Scientist: The target is the anti-sigma factor antagonist from Pseudomonas: MSPMTYFLNDALVVNLDGELDAKSVHDLRPCFEELADAGKSVVLDMSEVSFIDSSGIGAIVFLYKRLVARQFSVSVIGLRPQPRELFMMLRINKTIACHDNLKAFLGRQAHKVAV

The starting nanobody, numbered sequentially along its chain, is: EVQLVESGGGLVQTGGSLRLSCTASGSTFSSYSYGWYRQVPGTQYELVAGINSNGKALYEDSVKGRFTISRDNAKNTLYLQMNSLKPEDTGMYYCAGPKTRYILLSWGQGTQVTVSS

Co-folded model of the target and the binder:
Amino acid sequence: MSPMTYFLNDALVVNLDGELDAKSVHDLRPCFEELADAGKSVVLDMSEVSFIDSSGIGAIVFLYKRLVARQFSVSVIGLRPQPRELFMMLRINKTIACHDNLKAFLGRQAHKVAV
Amino acid sequence: EVQLVESGGGLVQTGGSLRLSCTASGSTFSSYSYGWYRQVPGTQYELVAGINSNGKALYEDSVKGRFTISRDNAKNTLYLQMNSLKPEDTGMYYCAGPKTRYILLSWGQGTQVTVSS
Repeated sequence: MSPMTYFLNDALVVNLDGELDAKSVHDLRPCFEELADAGKSVVLDMSEVSFIDSSGIGAIVFLYKRLVARQFSVSVIGLRPQPRELFMMLRINKTIACHDNLKAFLGRQAHKVAV
Repeated sequence: EVQLVESGGGLVQTGGSLRLSCTASGSTFSSYSYGWYRQVPGTQYELVAGINSNGKALYEDSVKGRFTISRDNAKNTLYLQMNSLKPEDTGMYYCAGPKTRYILLSWGQGTQVTVSS
């Protein structure tokens, strides 16, 4: 399945869906290689992702390490119950920023400056 | 590398409709994702709608139910049907296509949409 990637502000937003398992990660690898080389921070929209396993986590960590090495960030939005629980269990949420939705990602940075 | 030409913009009253078209010059239009962006003067670009090669569409929340993105692969043409237009929809609308296989960073020159009260 082909993810949809679009540009917003300084970042690339990647709309993922379905299950992030070994099969889908294999299909996503060319996209993640492009994202790692794009020279932009990345937001992974997981609001339509129902399931993630260790292969899916490994793909996200790969992208994170590649982007951080080049001074870019990875954020995740819209974690559903199963992916959220796995992120928390593996403490991925302590390393990769997680927000409820795209507006929360964009708005919290702007509103915080106003104080 | 892809060349994109938008058309169909104009002046319309609140509640009206417009259909934007974008013709892509390229050999493999059917294999790529495309989208529509807009810019209200003095603001940043925002994605209005996107459509992948399988026909799956994504919409910005404020246009859901009012706008419809579609593609005609035989004509290498992307469409945006805009219904129930509001003054907030006023802006320059850009067709976006692939710079790389997955990343929409190639843009047309834009077409102006103005919605009057």

Colleague: All structures and binding changes here are computed predictions, not laboratory measurements.

Scientist: The first trial is I103R, in the binder's CDR3. What happens?

Colleague: The modelled interface deteriorates. I103 rests against target L12 and E34, whereas the arginine variant has no reliable placement. A charged group probably suits the greasy surface of L12 poorly.

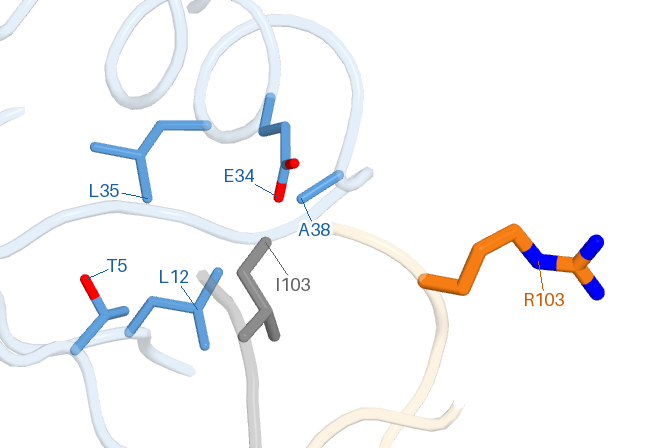
I103R overlaid on the earlier pose, with the old side chain gray, the new one orange and target residues, including L12 and E34, blue. Throughout, dashed lines are the polar contacts of just the one model drawn; the text goes by what most predictions agree on, which may be fewer bonds.

Scientist: And R101N+Y102G, in the same loop?

Colleague: A predicted loss. Both original backbones hydrogen-bond to target E34, and the tyrosine covers target P30 and C31. The variant's position is uncertain, perhaps because glycine removes the ring and loosens the loop, though either mutation could contribute.

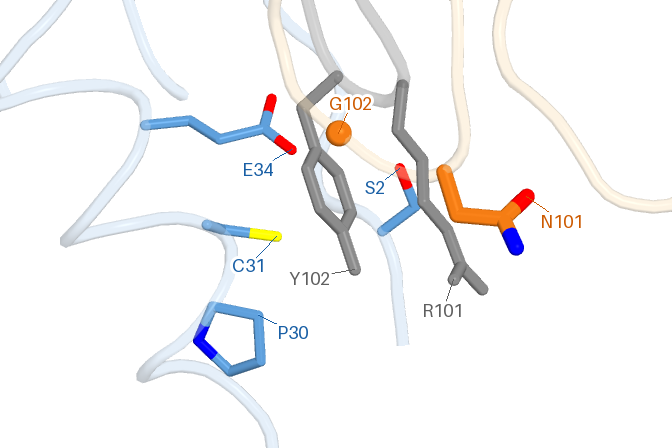
R101N+Y102G near target P30, C31 and E34.

Scientist: What about T100M, next door?

Colleague: This also brings a predicted loss. Threonine hydrogen-bonds to target E34, which methionine's side chain cannot do. That may be why no dependable pose emerges.

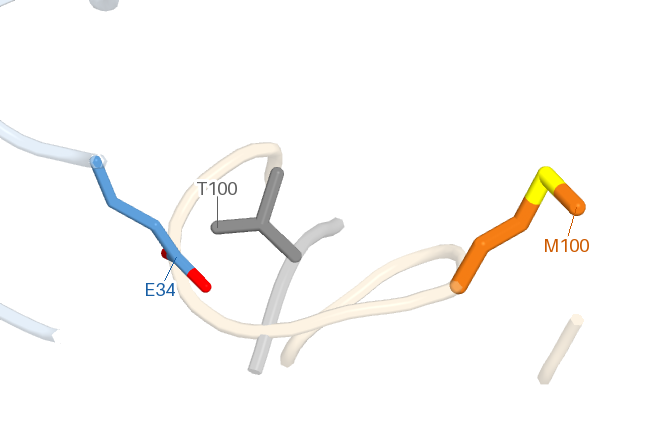
T100M overlaid on the earlier pose beside target E34.

Scientist: How does K56H+R101Q fare?

Colleague: The modelled interface deteriorates, and the docking becomes uncertain. K56, in CDR2, forms salt bridges with target D17 and E48. A mostly neutral histidine would replace these poorly, but its effect is not separated from that of R101Q.

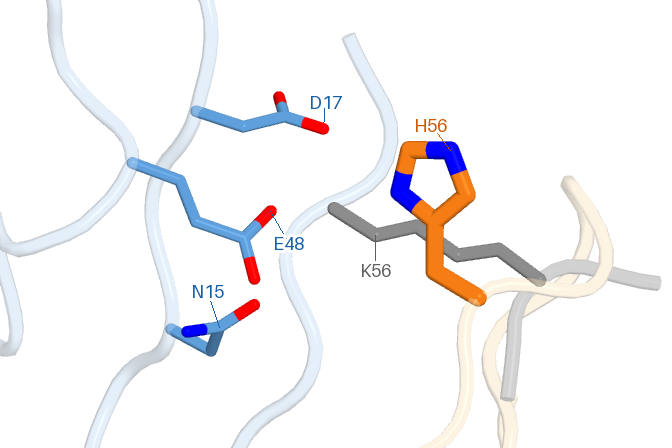
K56H near target N15, D17 and E48.

Scientist: What does I51L do in CDR2?

Colleague: The prediction is essentially unchanged. Either isomer only grazes target M4, and although binder I103 adds contact with target L35, the starting design remains the incumbent.

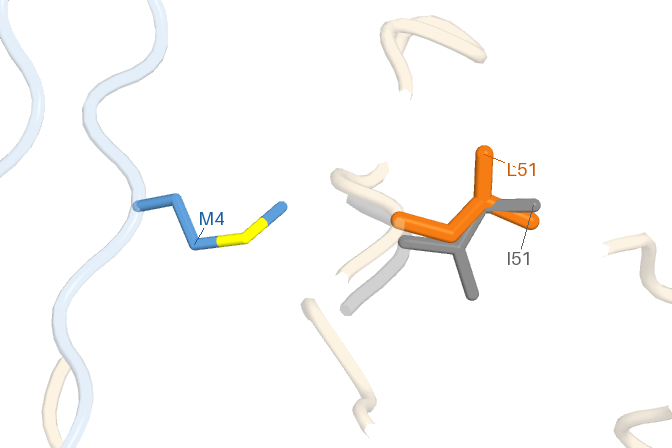
I51L beside target M4.

Scientist: And its neighbour, N52K?

Colleague: A large predicted gain, making this the incumbent. Asparagine only brushes target S2 and M4. Lysine lies along both, hydrogen-bonds to the S2 backbone and to target N15, and forms a salt bridge with target D17. Its length seems to supply packing while delivering a positive charge to the acid. Binder S33 and L104 also settle against target M4, and I103 against target T5, while binder L58 leaves target Y6.

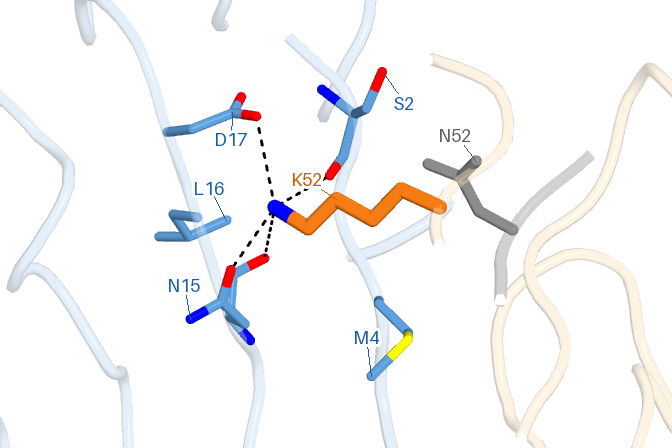
N52K among target S2, M4, N15 and D17.

Scientist: What follows from L105G in CDR3?

Colleague: The modelled interface improves, and the mutation is kept. Leucine's packing against target F7 mostly disappears, as does that of binder Y37, but binder I103 now reaches F7. At target E34, binder T100 gains packing and R101 loses its backbone bond. Glycine may let the loop settle more favourably.

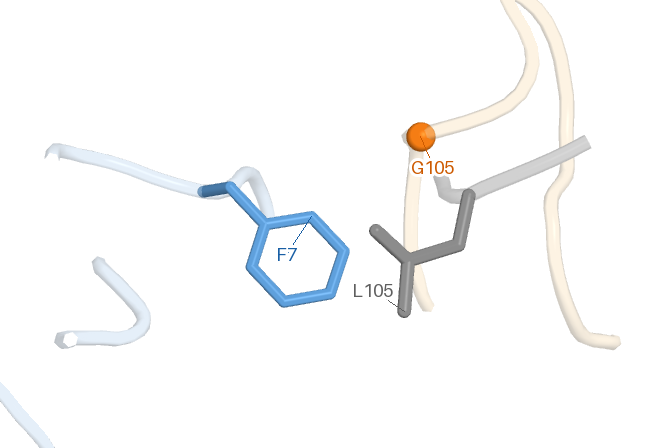
L105G beside target F7.

Scientist: What about K52Y+K56N?

Colleague: The modelled interface deteriorates sharply, leaving no trustworthy pose. In the incumbent, K52 pairs with target D17 while K56 only skirts it. Removing both positive charges probably leaves this acidic patch without a partner.

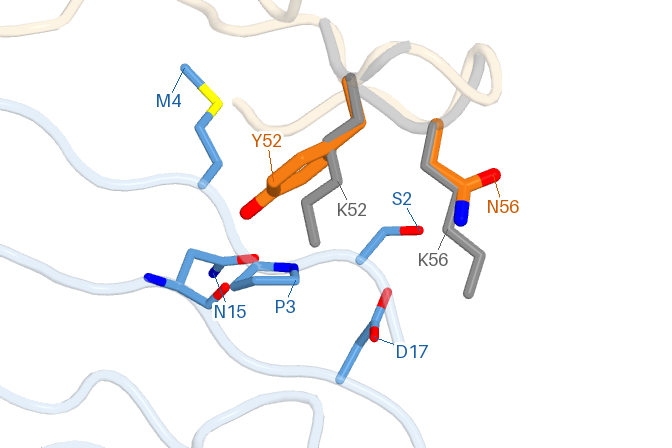
K52Y+K56N overlaid on the earlier pose near target S2, M4, N15 and D17.

Scientist: And R101H alone?

Colleague: No appreciable predicted change, so the incumbent stays. Neither residue holds a steady contact with the target, which may explain the tolerance.

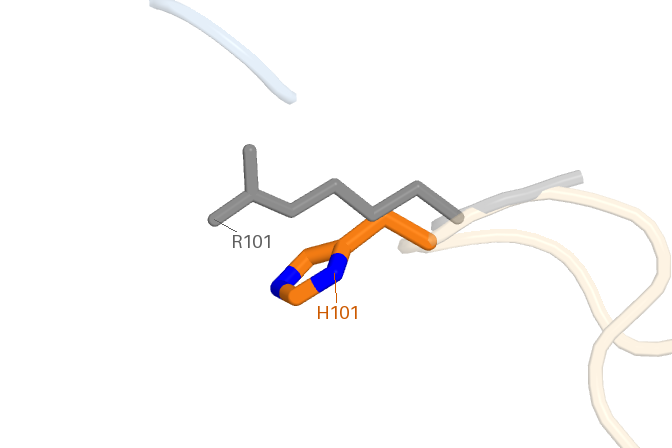
R101H, with no target residue close enough to draw.

Scientist: How about G50V+N54Q in CDR2?

Colleague: The pair gives a predicted loss. Valine presses on target M4 and Y6, where glycine hardly reaches M4, and position 54 loses its faint touch on target S2. The pose shifts, and despite new contacts elsewhere, binder K52 loses its S2 packing and its bond to target N15. Valine may act as a wedge, though it is not tested alone.

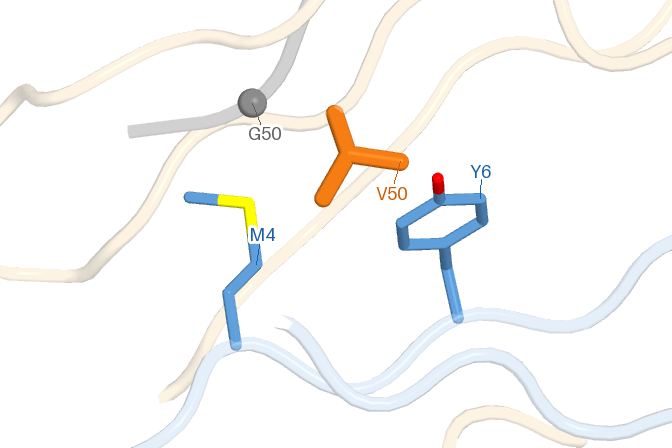
G50V beside target M4 and Y6.

Scientist: What if K52N restores the original residue?

Colleague: The modelled interface deteriorates. Asparagine keeps the bond to the target's S2 backbone but lacks lysine's packing and its links to target N15 and D17. This suggests that reach and charge matter here.

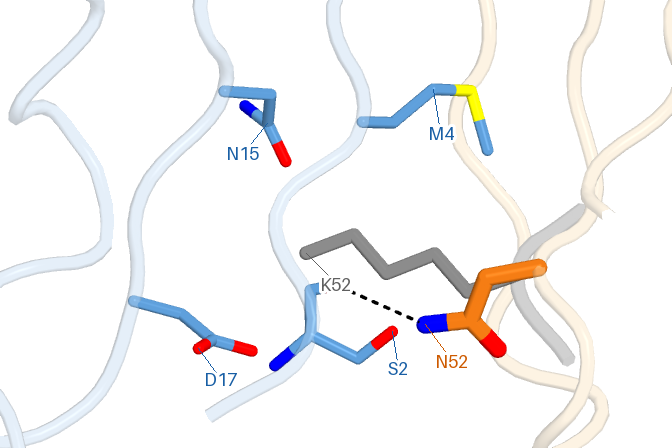
K52N near target S2, M4, N15 and D17.

Scientist: And S33Y, in CDR1?

Colleague: It is a predicted loss. Serine and tyrosine both sit against target M4, so the contacts do not explain it.

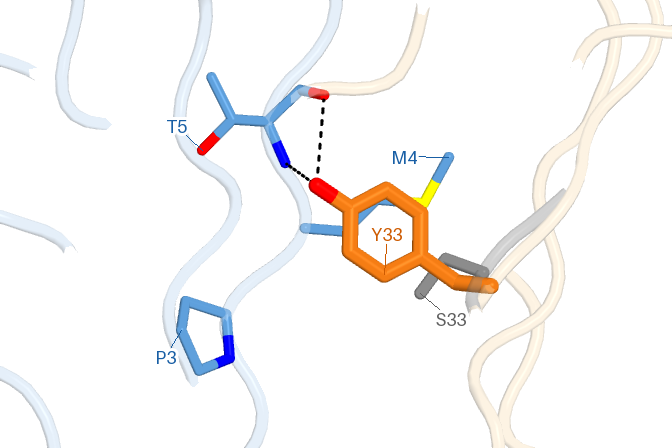
S33Y beside target P3, M4 and T5.

Scientist: What does Y102V do?

Colleague: The modelled interface deteriorates. Tyrosine covers target P30 and C31, while valine gives up P30, touches target T5, C31, E34 and L35, and adds backbone bonds. However, binder Y37 loses its bond to the target's F7 backbone, and binder T100 and I103 each lose some packing. The rearrangement apparently costs more than it returns.

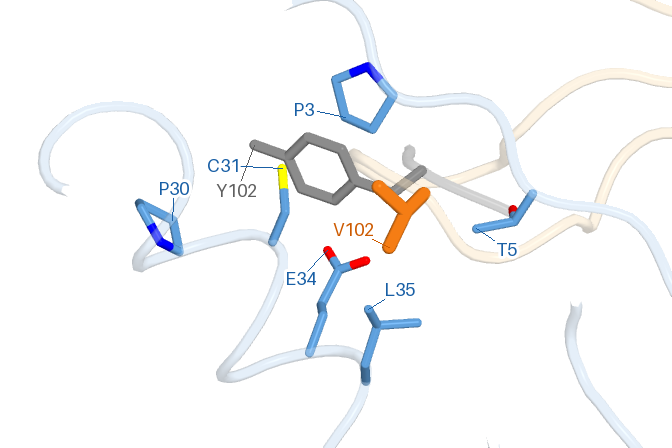
Y102V among target T5, P30, C31, E34 and L35.

Scientist: How does N54W fare?

Colleague: The prediction stays about level, and the mutation is not kept. Tryptophan leans on target S2, which asparagine only skims, but covering a small polar residue near the chain's end may be worth little.

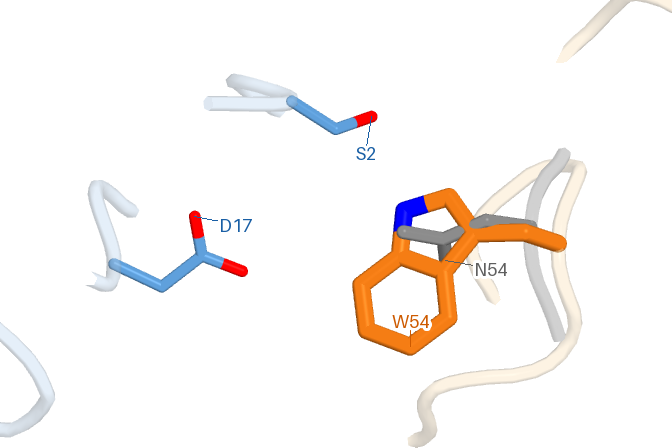
N54W near target S2 and D17.

Scientist: And K52Q+R101H?

Colleague: A large predicted loss. Glutamine retains the bond to the target's S2 backbone and contact with target M4, but loses the links to N15 and D17. Histidine scarcely meets target E34. Since R101H alone is neutral, losing the lysine is the likelier cause.

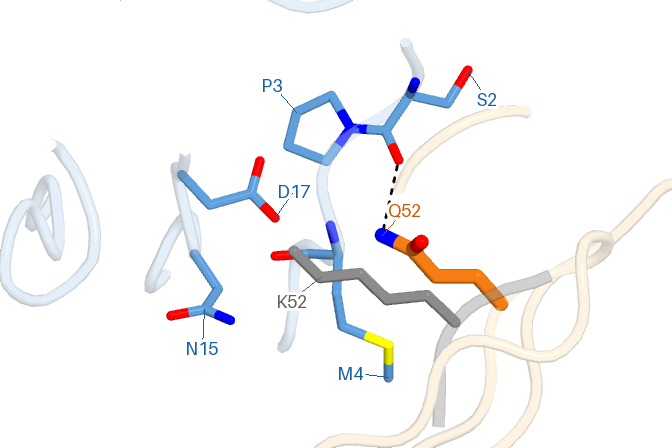
K52Q near target S2, M4, N15 and D17.

Scientist: What about S33N+K99E, spanning CDR1 and CDR3?

Colleague: The modelled interface improves, and both mutations join the incumbent. N33 keeps the contact with target M4 and adds a hydrogen bond to the backbone of target P3, a job suited to a small amide. Position 99 goes from no stable contact to a glancing one with target F7. The new bond is a plausible reason, but the charge reversal may also contribute.

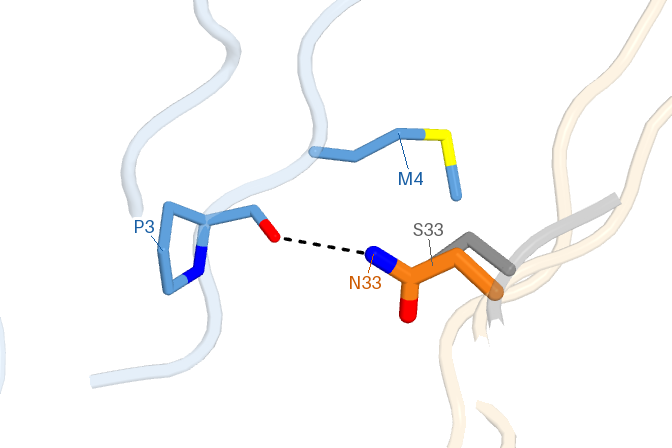
S33N beside target P3 and M4.

Scientist: What does S53N do in CDR2?

Colleague: The modelled interface holds steady, so the incumbent stands. A marginal contact with target S2 becomes a hydrogen bond, while binder I103 loses its packing against target L12. The two may offset each other.

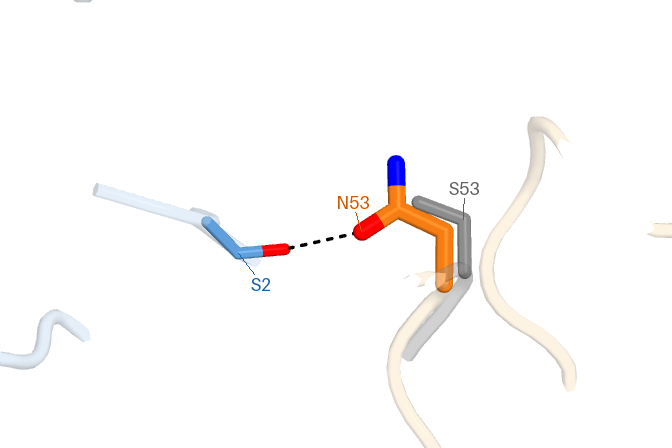
S53N beside target S2.

Scientist: And T100R+Y102V?

Colleague: The predicted loss is large, with no reliable pose. In the incumbent, T100 hydrogen-bonds to target E34, and Y102 covers target P3, P30 and C31 while pairing backbones with target T5. Valine is already unfavourable in an earlier background, and arginine may be too bulky despite its complementary charge.

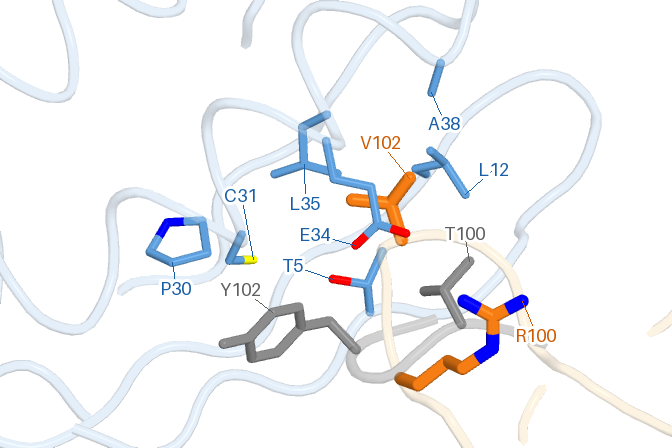
T100R+Y102V overlaid on the earlier pose near target T5, P30, C31 and E34.

Scientist: How about T100H+G105F?

Colleague: The modelled interface deteriorates markedly. Histidine loses threonine's hydrogen bond and hardly reaches target E34. Phenylalanine packs against target F7, which glycine only grazes, while binder I103 loses that contact. Both changes fit earlier hints that these positions prefer small residues, but their shares are unknown.

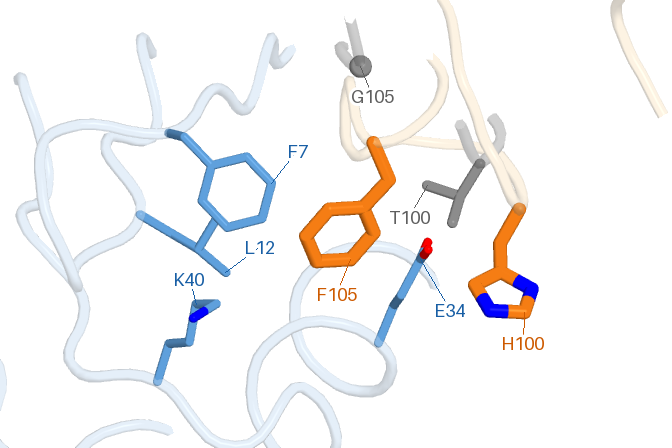
T100H+G105F near target F7, L12 and E34.

Scientist: Which design comes out best overall?

Colleague: The one carrying S33N+N52K+K99E+L105G, a large predicted gain over the start, with a confidently modelled interface: EVQLVESGGGLVQTGGSLRLSCTASGSTFSSYNYGWYRQVPGTQYELVAGIKSNGKALYEDSVKGRFTISRDNAKNTLYLQMNSLKPEDTGMYYCAGPETRYILGSWGQGTQVTVSS

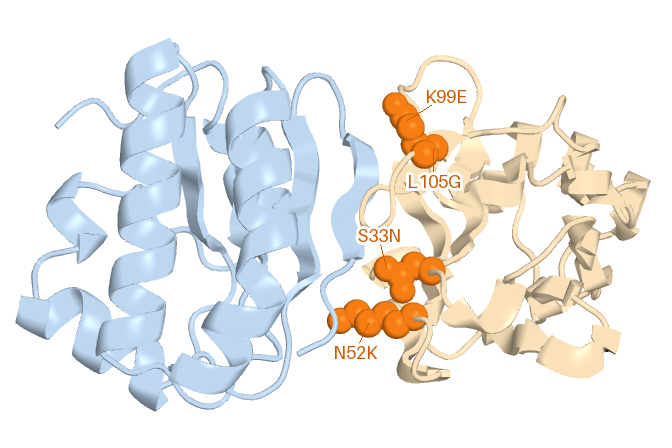
The final complex, with the target pale blue, the binder pale orange and side chains that differ from the start as orange spheres.

Scientist: So what does this target want from a binder?

Colleague: The predictions favour a long, positive side chain at binder position 52, where lysine spans target S2 and M4 to reach N15 and D17. Beside it, binder K56 pairs with target D17 and E48. In CDR3, they favour a small hydrogen-bond donor at 100 for target E34, tyrosine at 102 over target P30 and C31, and hydrophobic isoleucine at 103 against target F7 and L12, with glycine at 105.

The target's backbone also offers hydrogen bonds: P3 to binder N33, T5 to binder Y102 and L104, and F7 to binder Y37. Binder L47 and L58 add hydrophobic cover for target Y6 and M4, respectively.

The predictions disfavour neutral replacements for binder K52, a charge at 103, loss of the ring at 102, and bulky residues at 33 or 100, and possibly at 50 or 105. The single mutations at 51, 53, 54 and 101 change little, so added contacts at the margins appear to matter less than keeping the central ones intact.